# Mutating a minibinder against lumazine synthase

The target was 6,7-dimethyl-8-ribityllumazine synthase.

Target sequence: MISKKIIEHKKLNGNKLRIGIVKAQWNNSITDNLLAGCLKSLSNAGVNKKNIFVLEVPGSFELPFSAQKIIKEKRVDVVIVLGCLIKGETRHDEYIAQAVSQGIMRLGLETGVPVIFGVLTCQIEKQAIDRSVGENNHGYFWGEAGVAMGLLKKNKT

Starting binder: DERERLLRERAETIRRIIEEVFPDIDEVPGETTDNADDFAAADGDDEGDYIYVLVVDPTAAAQ

Structure prediction before any mutation:
Amino acid sequence: MISKKIIEHKKLNGNKLRIGIVKAQWNNSITDNLLAGCLKSLSNAGVNKKNIFVLEVPGSFELPFSAQKIIKEKRVDVVIVLGCLIKGETRHDEYIAQAVSQGIMRLGLETGVPVIFGVLTCQIEKQAIDRSVGENNHGYFWGEAGVAMGLLKKNKT
Amino acid sequence: DERERLLRERAETIRRIIEEVFPDIDEVPGETTDNADDFAAADGDDEGDYIYVLVVDPTAAAQ
Repeated sequence: MISKKIIEHKKLNGNKLRIGIVKAQWNNSITDNLLAGCLKSLSNAGVNKKNIFVLEVPGSFELPFSAQKIIKEKRVDVVIVLGCLIKGETRHDEYIAQAVSQGIMRLGLETGVPVIFGVLTCQIEKQAIDRSVGENNHGYFWGEAGVAMGLLKKNKT
Repeated sequence: DERERLLRERAETIRRIIEEVFPDIDEVPGETTDNADDFAAADGDDEGDYIYVLVVDPTAAAQ
């Protein structure tokens, strides 16, 4: 006789979290959709709207610096960066993606404030669109990651 | 000027996205009643502002 389901997935409660969102303007039709998905997951987790701080910056290269700025100015528990890089004719987008990824990782480790890398890196625009709408909106998943990591940061053990 | 108009347009778009996802303050089952200003446009003042738009248009930056 097997009699238990010991642990169900606990729904996270983000009602005390202060969340920074830094969003690239480049490819804004896609990044606006990422923002909407991200906000939806924050709303579902009970994040208070007044504790969400949104900064829009020109492009994905500006995400690390701007995340640092919002960490210093808004005392956030987590930052979610949102961007979209679509491969062009040169390797320019690859270099940006590498620099941003490394900058975001370093920023989180150095500040102790988690930074969610919410940057689509796609070969063609359709791939980015597909990952920014409907049930596959990656912004939603990154919002969920933001809540989880913000709670981890806030729950100092 | 043109830069200021663009910045305000982006801020309004972002605000609209937020409003579409989060209910109005009067409809939010929540804490306090002091949140009436949460939708106020950013003036560069930290009080009550939660949306900041920093648009650096490469062509505008040359101006």

Every structure and outcome here was predicted by a model, and none was measured.

## Design 1

With arginine 10 to glutamate, proline 23 to histidine and aspartate 38 to asparagine, predicted binding was worse than that of the starting binder, and no reliable pose emerged. Arg10, on the binder's first helix, had formed salt bridges with target Asp32 and Glu56. The other two residues had no stable contacts. Placing an acid beside two acids was the likeliest cause.

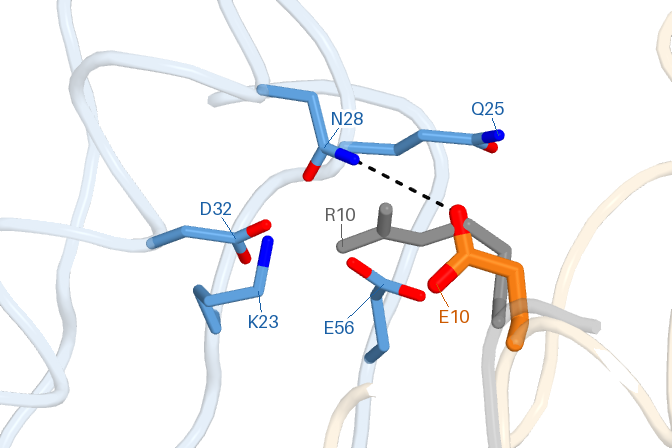
Arginine 10 to glutamate near target Asp32 and Glu56, with the old side chain gray, the new one orange and target residues blue. Throughout, dashed lines are the polar contacts of just the one model drawn; a bond that most other predictions lack is treated as absent in the text.

## Design 2

Arginine 10 to threonine, isoleucine 17 to glutamate and leucine 54 to histidine amounted to a large predicted setback, with no dependable pose. Besides losing its salt bridges, the helix lost Ile17, which had rested against target Asp32, Leu35 and Ala36. A carboxylate probably suited that largely nonpolar patch poorly. Binder Leu54, on a strand, had made a backbone hydrogen bond to target Glu56.

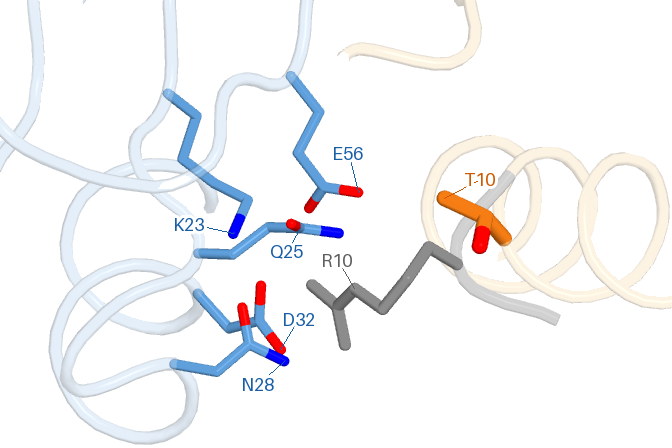
Arginine 10 to threonine near target Asn28, Asp32 and Glu56.

## Design 3

After arginine 10 to asparagine, leucine 54 to tyrosine and valine 55 to leucine, predicted affinity held. In a shifted pose, binder Asn10 hydrogen-bonded to target Glu56, and Leu55 packed against that same residue. Binder Tyr54 bonded to the backbone of target Val54 and Glu56 and also reached Lys74. These contacts may have offset the lost arginine, but the mutations were not kept.

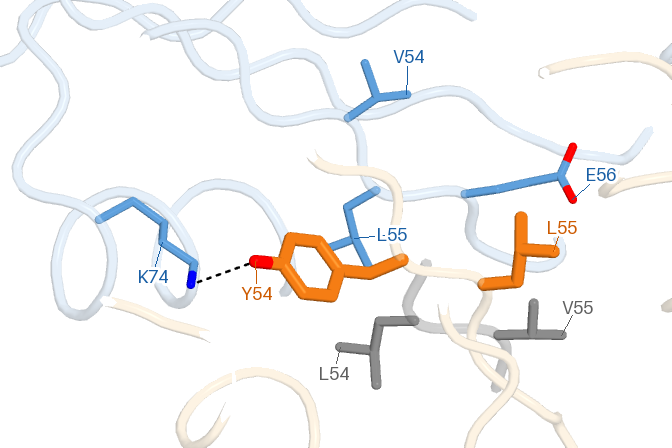
Leucine 54 to tyrosine and valine 55 to leucine near target Glu56 and Lys74, with the old binder laid onto the new pose.

## Design 4

For arginine 10 to histidine and phenylalanine 22 to asparagine, the model expected binding to fall, and it could not place the binder confidently. Phe22, in the loop after the binder's first helix, had nestled among target Leu39, Ser43, Lys49 and Ile52. Asparagine offers little nonpolar surface and histidine is mostly uncharged, so two anchors were probably weakened at once.

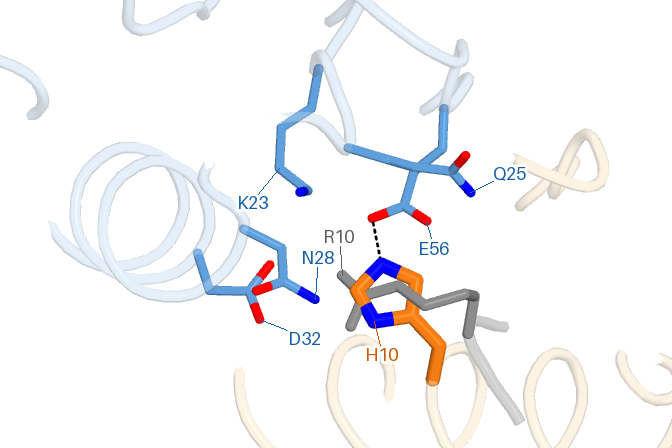
Arginine 10 to histidine near target Asp32 and Glu56.

## Design 5

The variant with aspartate 38 to asparagine, tyrosine 52 to lysine and leucine 54 to alanine was indistinguishable from the running best in predicted binding, and was set aside. The pose moved, and binder Lys52 lay against target Phe53, whereas Tyr52 had touched Leu55. Binder positions 52 and 54 both still made backbone hydrogen bonds to the target strand, which need no particular side chain. Binder Asn38 made no lasting contact.

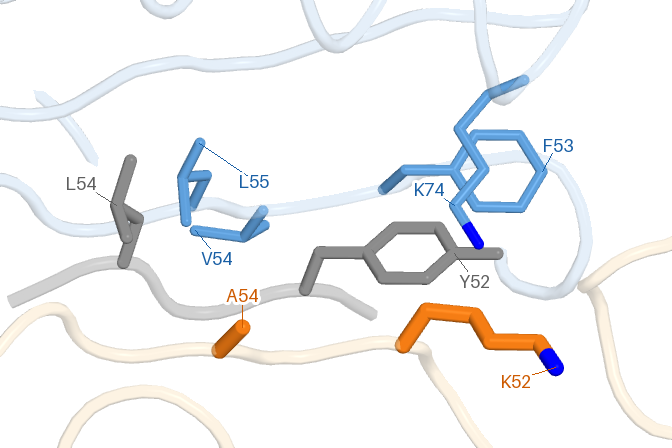
Tyrosine 52 to lysine and leucine 54 to alanine near target Phe53 and Val54, with the old binder laid onto the new pose.

## Design 6

With phenylalanine 22 to histidine and tyrosine 50 to asparagine, modelled binding was worse than that of the running best, and the pose was uncertain. Binder Tyr50 had leaned on target Phe53 and bonded to the backbone of Val54. Both mutations made a contacting side chain more polar, which plausibly weakened packing.

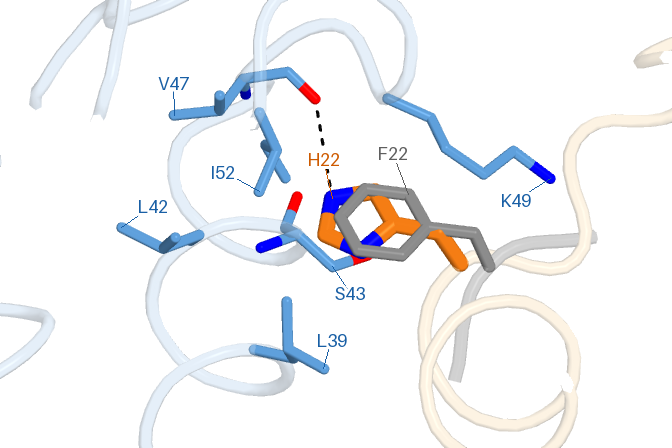
Phenylalanine 22 to histidine among target Leu39, Ser43, Lys49 and Ile52.

## Design 7

Phenylalanine 22 to valine, aspartate 38 to alanine and glycine 44 to proline gave a predicted improvement and became the running best. The pose shifted, and binder Val22 retained only target Lys49 of its former partners. However, binder Pro44 now met target Arg18 and made a backbone hydrogen bond to Lys50, while binder Ala40 bonded to target Lys74. Ala38 had no steady partner. Proline may have stiffened the loop helpfully, though no mutation was tested alone.

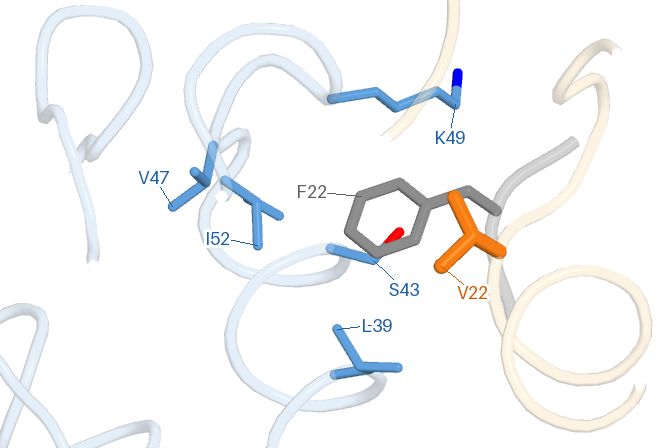
Phenylalanine 22 to valine near target Leu39, Lys49 and Ile52.

## Design 8

As a result of arginine 10 to threonine, isoleucine 25 to arginine and glutamine 63 to histidine, predicted affinity decreased sharply, leaving no trustworthy pose. Threonine could not replace the salt bridges, and binder Arg25 put a positive charge where isoleucine had touched target Lys49. The binder's terminal Gln63 had rested on target Trp26, so all three mutations disturbed contacts.

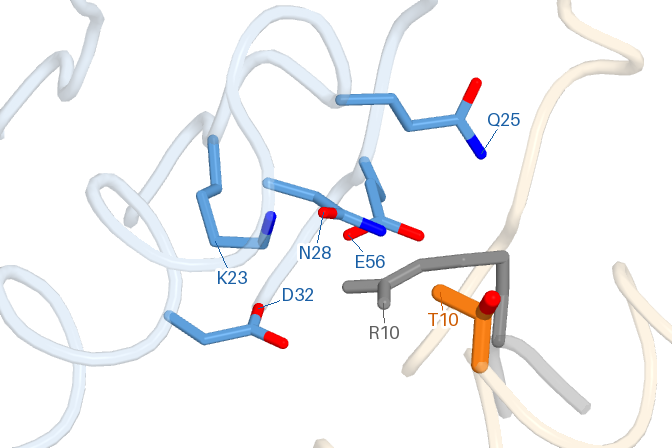
Arginine 10 to threonine near target Gln25, Asp32 and Glu56.

## Design 9

For glutamate 31 to phenylalanine and tyrosine 52 to leucine, the model expected binding to fall steeply and found no convincing pose. Binder Glu31 had no regular partner, while Tyr52 had packed against target Phe53 and bonded to the backbone of Ile52 and Val54. Leucine can make the same backbone bonds, so the contacts did not explain so large a loss.

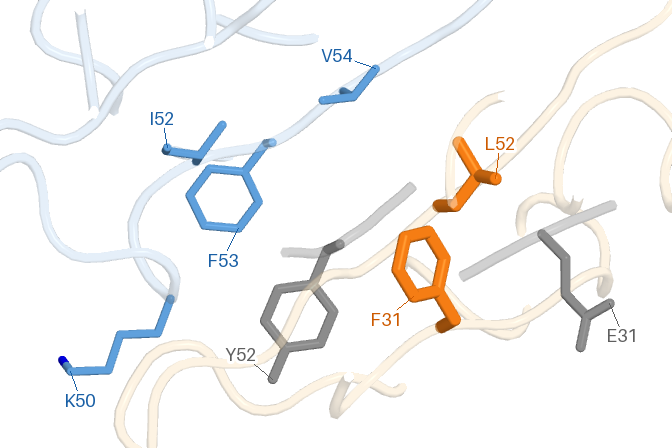
Tyrosine 52 to leucine and glutamate 31 to phenylalanine, laid onto the earlier pose, with target Ile52, Phe53 and Val54.

## Design 10

The variant with isoleucine 14 to leucine, isoleucine 17 to valine and proline 44 to alanine was far inferior in predicted binding and lacked a reliable pose. Binder Ile14 had touched target Glu56, and Ile17 had touched Asp32 and Ala36. The shorter valine may have loosened the helix's fit, or alanine may have freed the binder loop that met target Arg18 and Lys50.

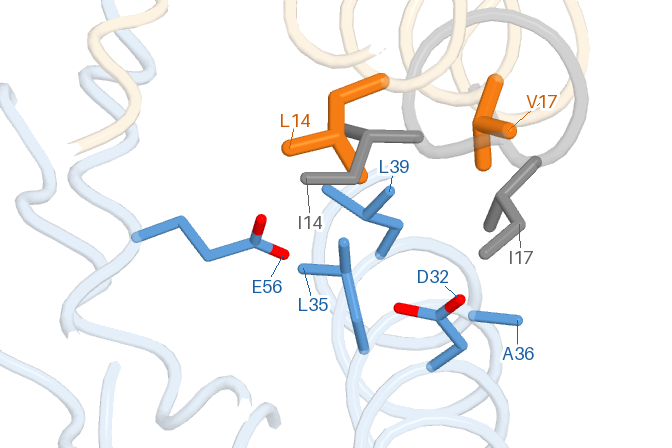
Isoleucine 14 to leucine and isoleucine 17 to valine near target Asp32, Ala36 and Glu56.

## Design 11

After proline 23 to leucine and leucine 54 to glutamate, predicted binding was worse than that of the running best. The backbone hydrogen bond from binder position 23 moved from target Lys49 to Ser43, and the shifted helix lost some packing. Binder Glu54 preserved the contacts with target Val54, Leu55 and Glu56, although a charge beside Leu55 may have been costly.

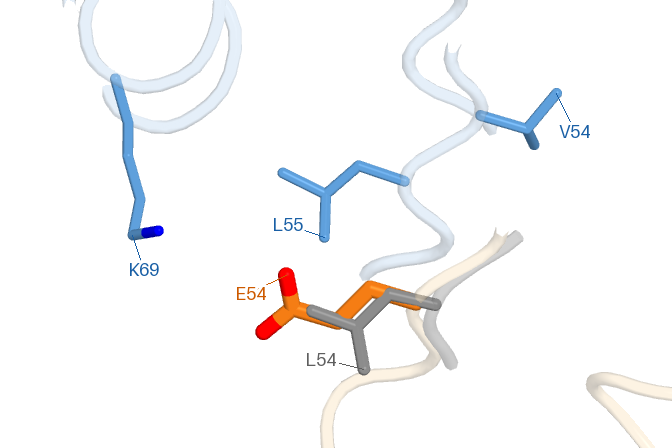
Leucine 54 to glutamate near target Val54, Leu55 and Lys69.

## Design 12

Arginine 10 to valine and leucine 54 to phenylalanine brought a large predicted setback, with no confident placement. Valine offered nothing to the target's two acids. The binder's new ring may also have fitted poorly by target Leu55, but bulk alone was a weak explanation, since tyrosine had been tolerated in design 3.

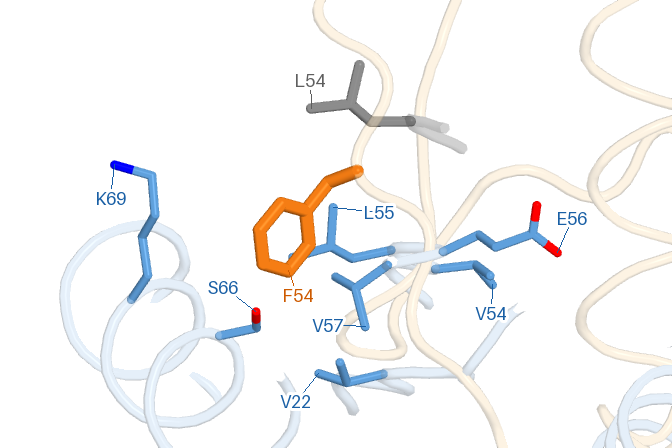
Leucine 54 to phenylalanine, laid onto the earlier pose, near target Val54, Leu55 and Glu56.

## Design 13

As a result of proline 44 to lysine, aspartate 46 to proline and alanine 61 to arginine, predicted affinity dropped greatly and the pose became unreliable. Binder Lys44 brought a positive charge to a position that had met target Arg18 and Lys50, and the acidic Asp46, which had grazed Lys50, was gone. Repulsion was plausible, as was crowding where binder Ala61 had touched target Pro58.

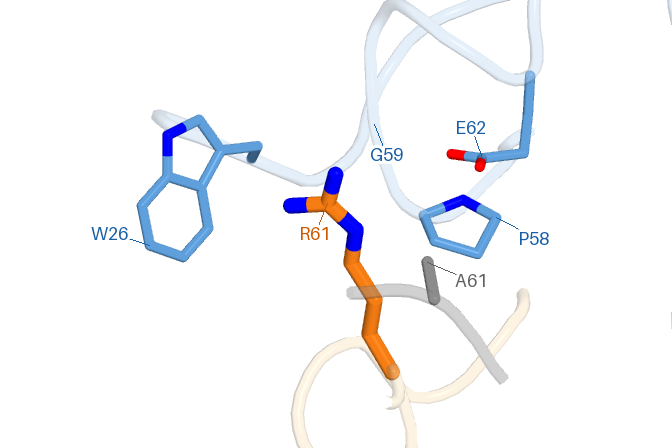
Alanine 61 to arginine near target Trp26, Pro58 and Glu62.

## Design 14

For valine 22 to phenylalanine, glutamate 31 to phenylalanine and aspartate 34 to glutamate, the model expected binding to rise greatly, and this became the running best. Binder Phe22 again reached target Leu39, Ser43, Lys49 and Ile52. Binder Ile17 regained target Leu35, and Asp24 formed a salt bridge with target Lys49, though Pro44 lost its earlier contacts. Binder positions 31 and 34 had no steady partners, so the restored ring was the likeliest contributor, though unproven.

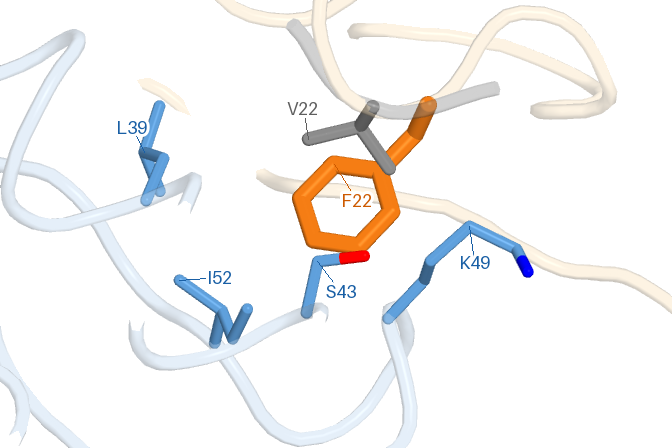
Valine 22 to phenylalanine among target Leu39, Ser43, Lys49 and Ile52.

## Design 15

The variant with aspartate 49 to tryptophan, tyrosine 50 to serine and leucine 54 to phenylalanine was far inferior in modelled binding. The pose changed, and none of the new residues held a stable contact. The salt bridges from binder Asp49 and Asp24 to target Lys49 disappeared, as did the backbone pairing at binder position 54. Those losses probably explained the decline.

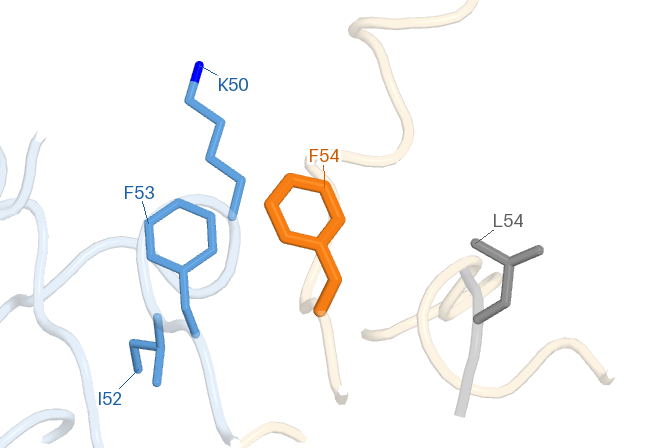
Leucine 54 to phenylalanine with target Lys50, Ile52 and Phe53, and the old binder laid onto the new pose.

## Design 16

With tyrosine 50 to lysine and valine 55 to isoleucine, predicted binding was better than that of the running best, and both mutations were carried forward. Binder position 50 only brushed target Lys49 and Lys50 before and after, and Ile55 touched target Glu56 less than valine had. The contacts did not account for the gain.

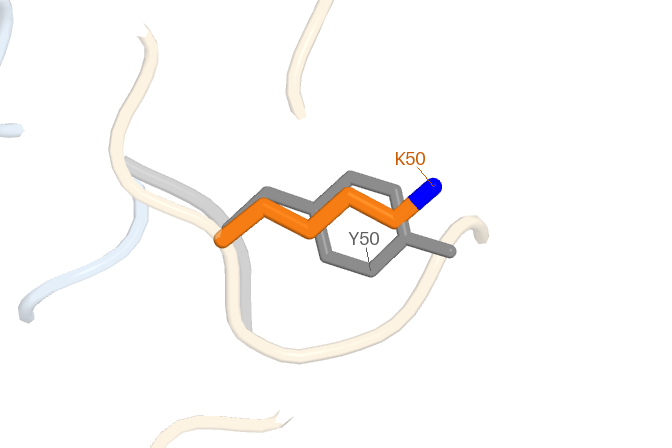
Tyrosine 50 to lysine, with no target residue close enough to draw.

## Design 17

Isoleucine 14 to leucine, glycine 48 to serine and threonine 59 to alanine made a neutral change in predicted binding and were not kept. Binder Leu14 packed against target Glu56 as isoleucine had, and the two loop positions remained peripheral. A new salt bridge from binder Asp43 to target Arg18 brought no net gain. Leu14 alone therefore seemed an unlikely cause of the loss in design 10.

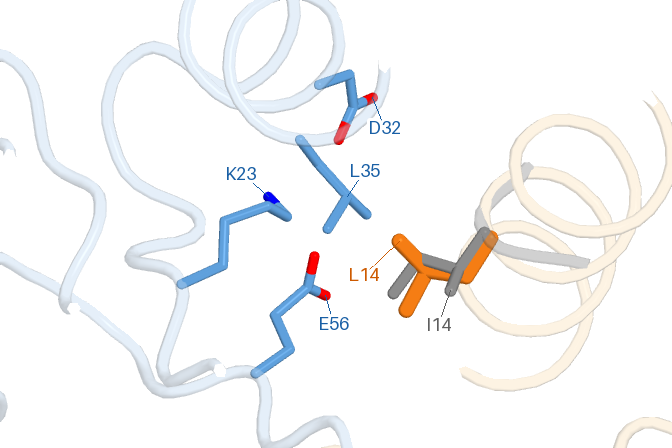
Isoleucine 14 to leucine near target Leu35 and Glu56.

## Design 18

After threonine 13 to serine and tyrosine 52 to leucine, predicted affinity held, and the running best stayed. Binder position 13 still only skimmed target Asp32. Binder Leu52 kept the packing against target Phe53 and the backbone bond to Val54. Both mutations of design 9 had now been tolerated, suggesting that their effect depended on the surrounding sequence.

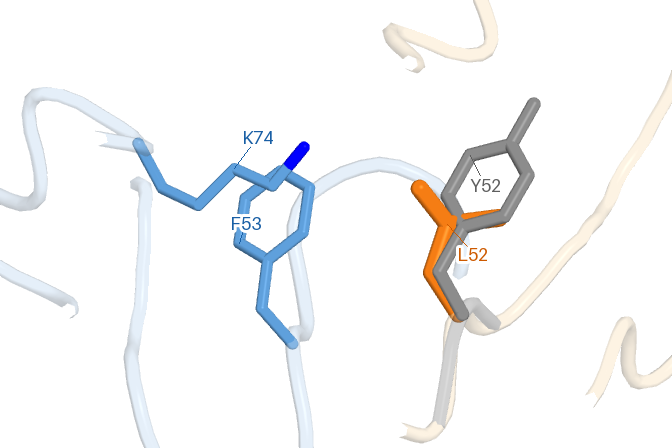
Tyrosine 52 to leucine near target Phe53 and Lys74.

## Design 19

For tyrosine 52 to histidine and valine 56 to histidine, the model expected binding to fall. Both kept their backbone bonds, but binder His52 lost target Phe53, and His56 exchanged target Pro58 for Leu55 and Glu56. Binder Ala40 also lost its bond to target Lys74. Poorer nonpolar packing may have outweighed the contacts gained elsewhere.

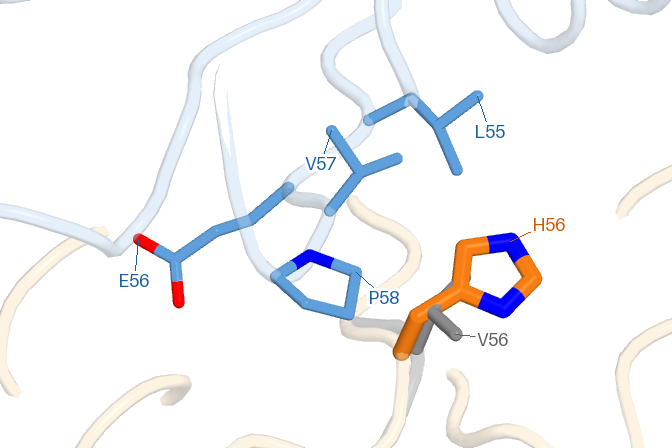
Valine 56 to histidine near target Leu55, Glu56, Val57 and Pro58.

## What the target wants from a binder

The best binder was design 16, which combined the mutations of designs 7, 14 and 16. It was predicted to bind far better than the start, with a confidently modelled interface.

Final binder: DERERLLRERAETIRRIIEEVFPDIDEVPGFTTENADAFAAADPDDEGDKIYVLIVDPTAAAQ

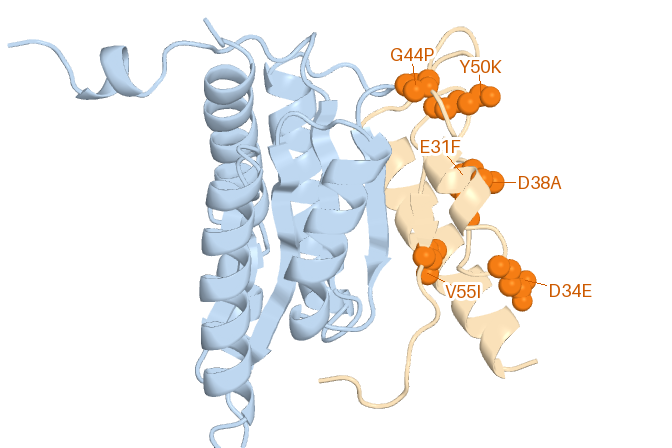
The final complex, with the target pale blue, the binder pale orange and side chains that differ from the start as orange spheres.

On the binder's first helix, the predictions favored arginine at 10 for target Asp32 and Glu56, isoleucine or leucine at 14, and isoleucine at 17 against target Leu35 and Ala36. In the loops, they favored phenylalanine at 22 beside target Leu39 and Ile52, proline at 44, and aspartates at 24 and 49 for target Lys49.

They also favored backbone pairing from binder positions 52, 54 and 56 to target Val54 and Glu56. Tyrosine or, in the later background, leucine at 52 covered target Phe53, while leucine at 54 and valine at 56 supplied nonpolar packing.

The predictions argued against polar residues at binder positions 17 and 22, phenylalanine at 54, added positive charge near target Arg18, Lys49 and Lys50, and replacing Arg10 without compensating contacts. Because every design combined mutations, each of these preferences remained an inference.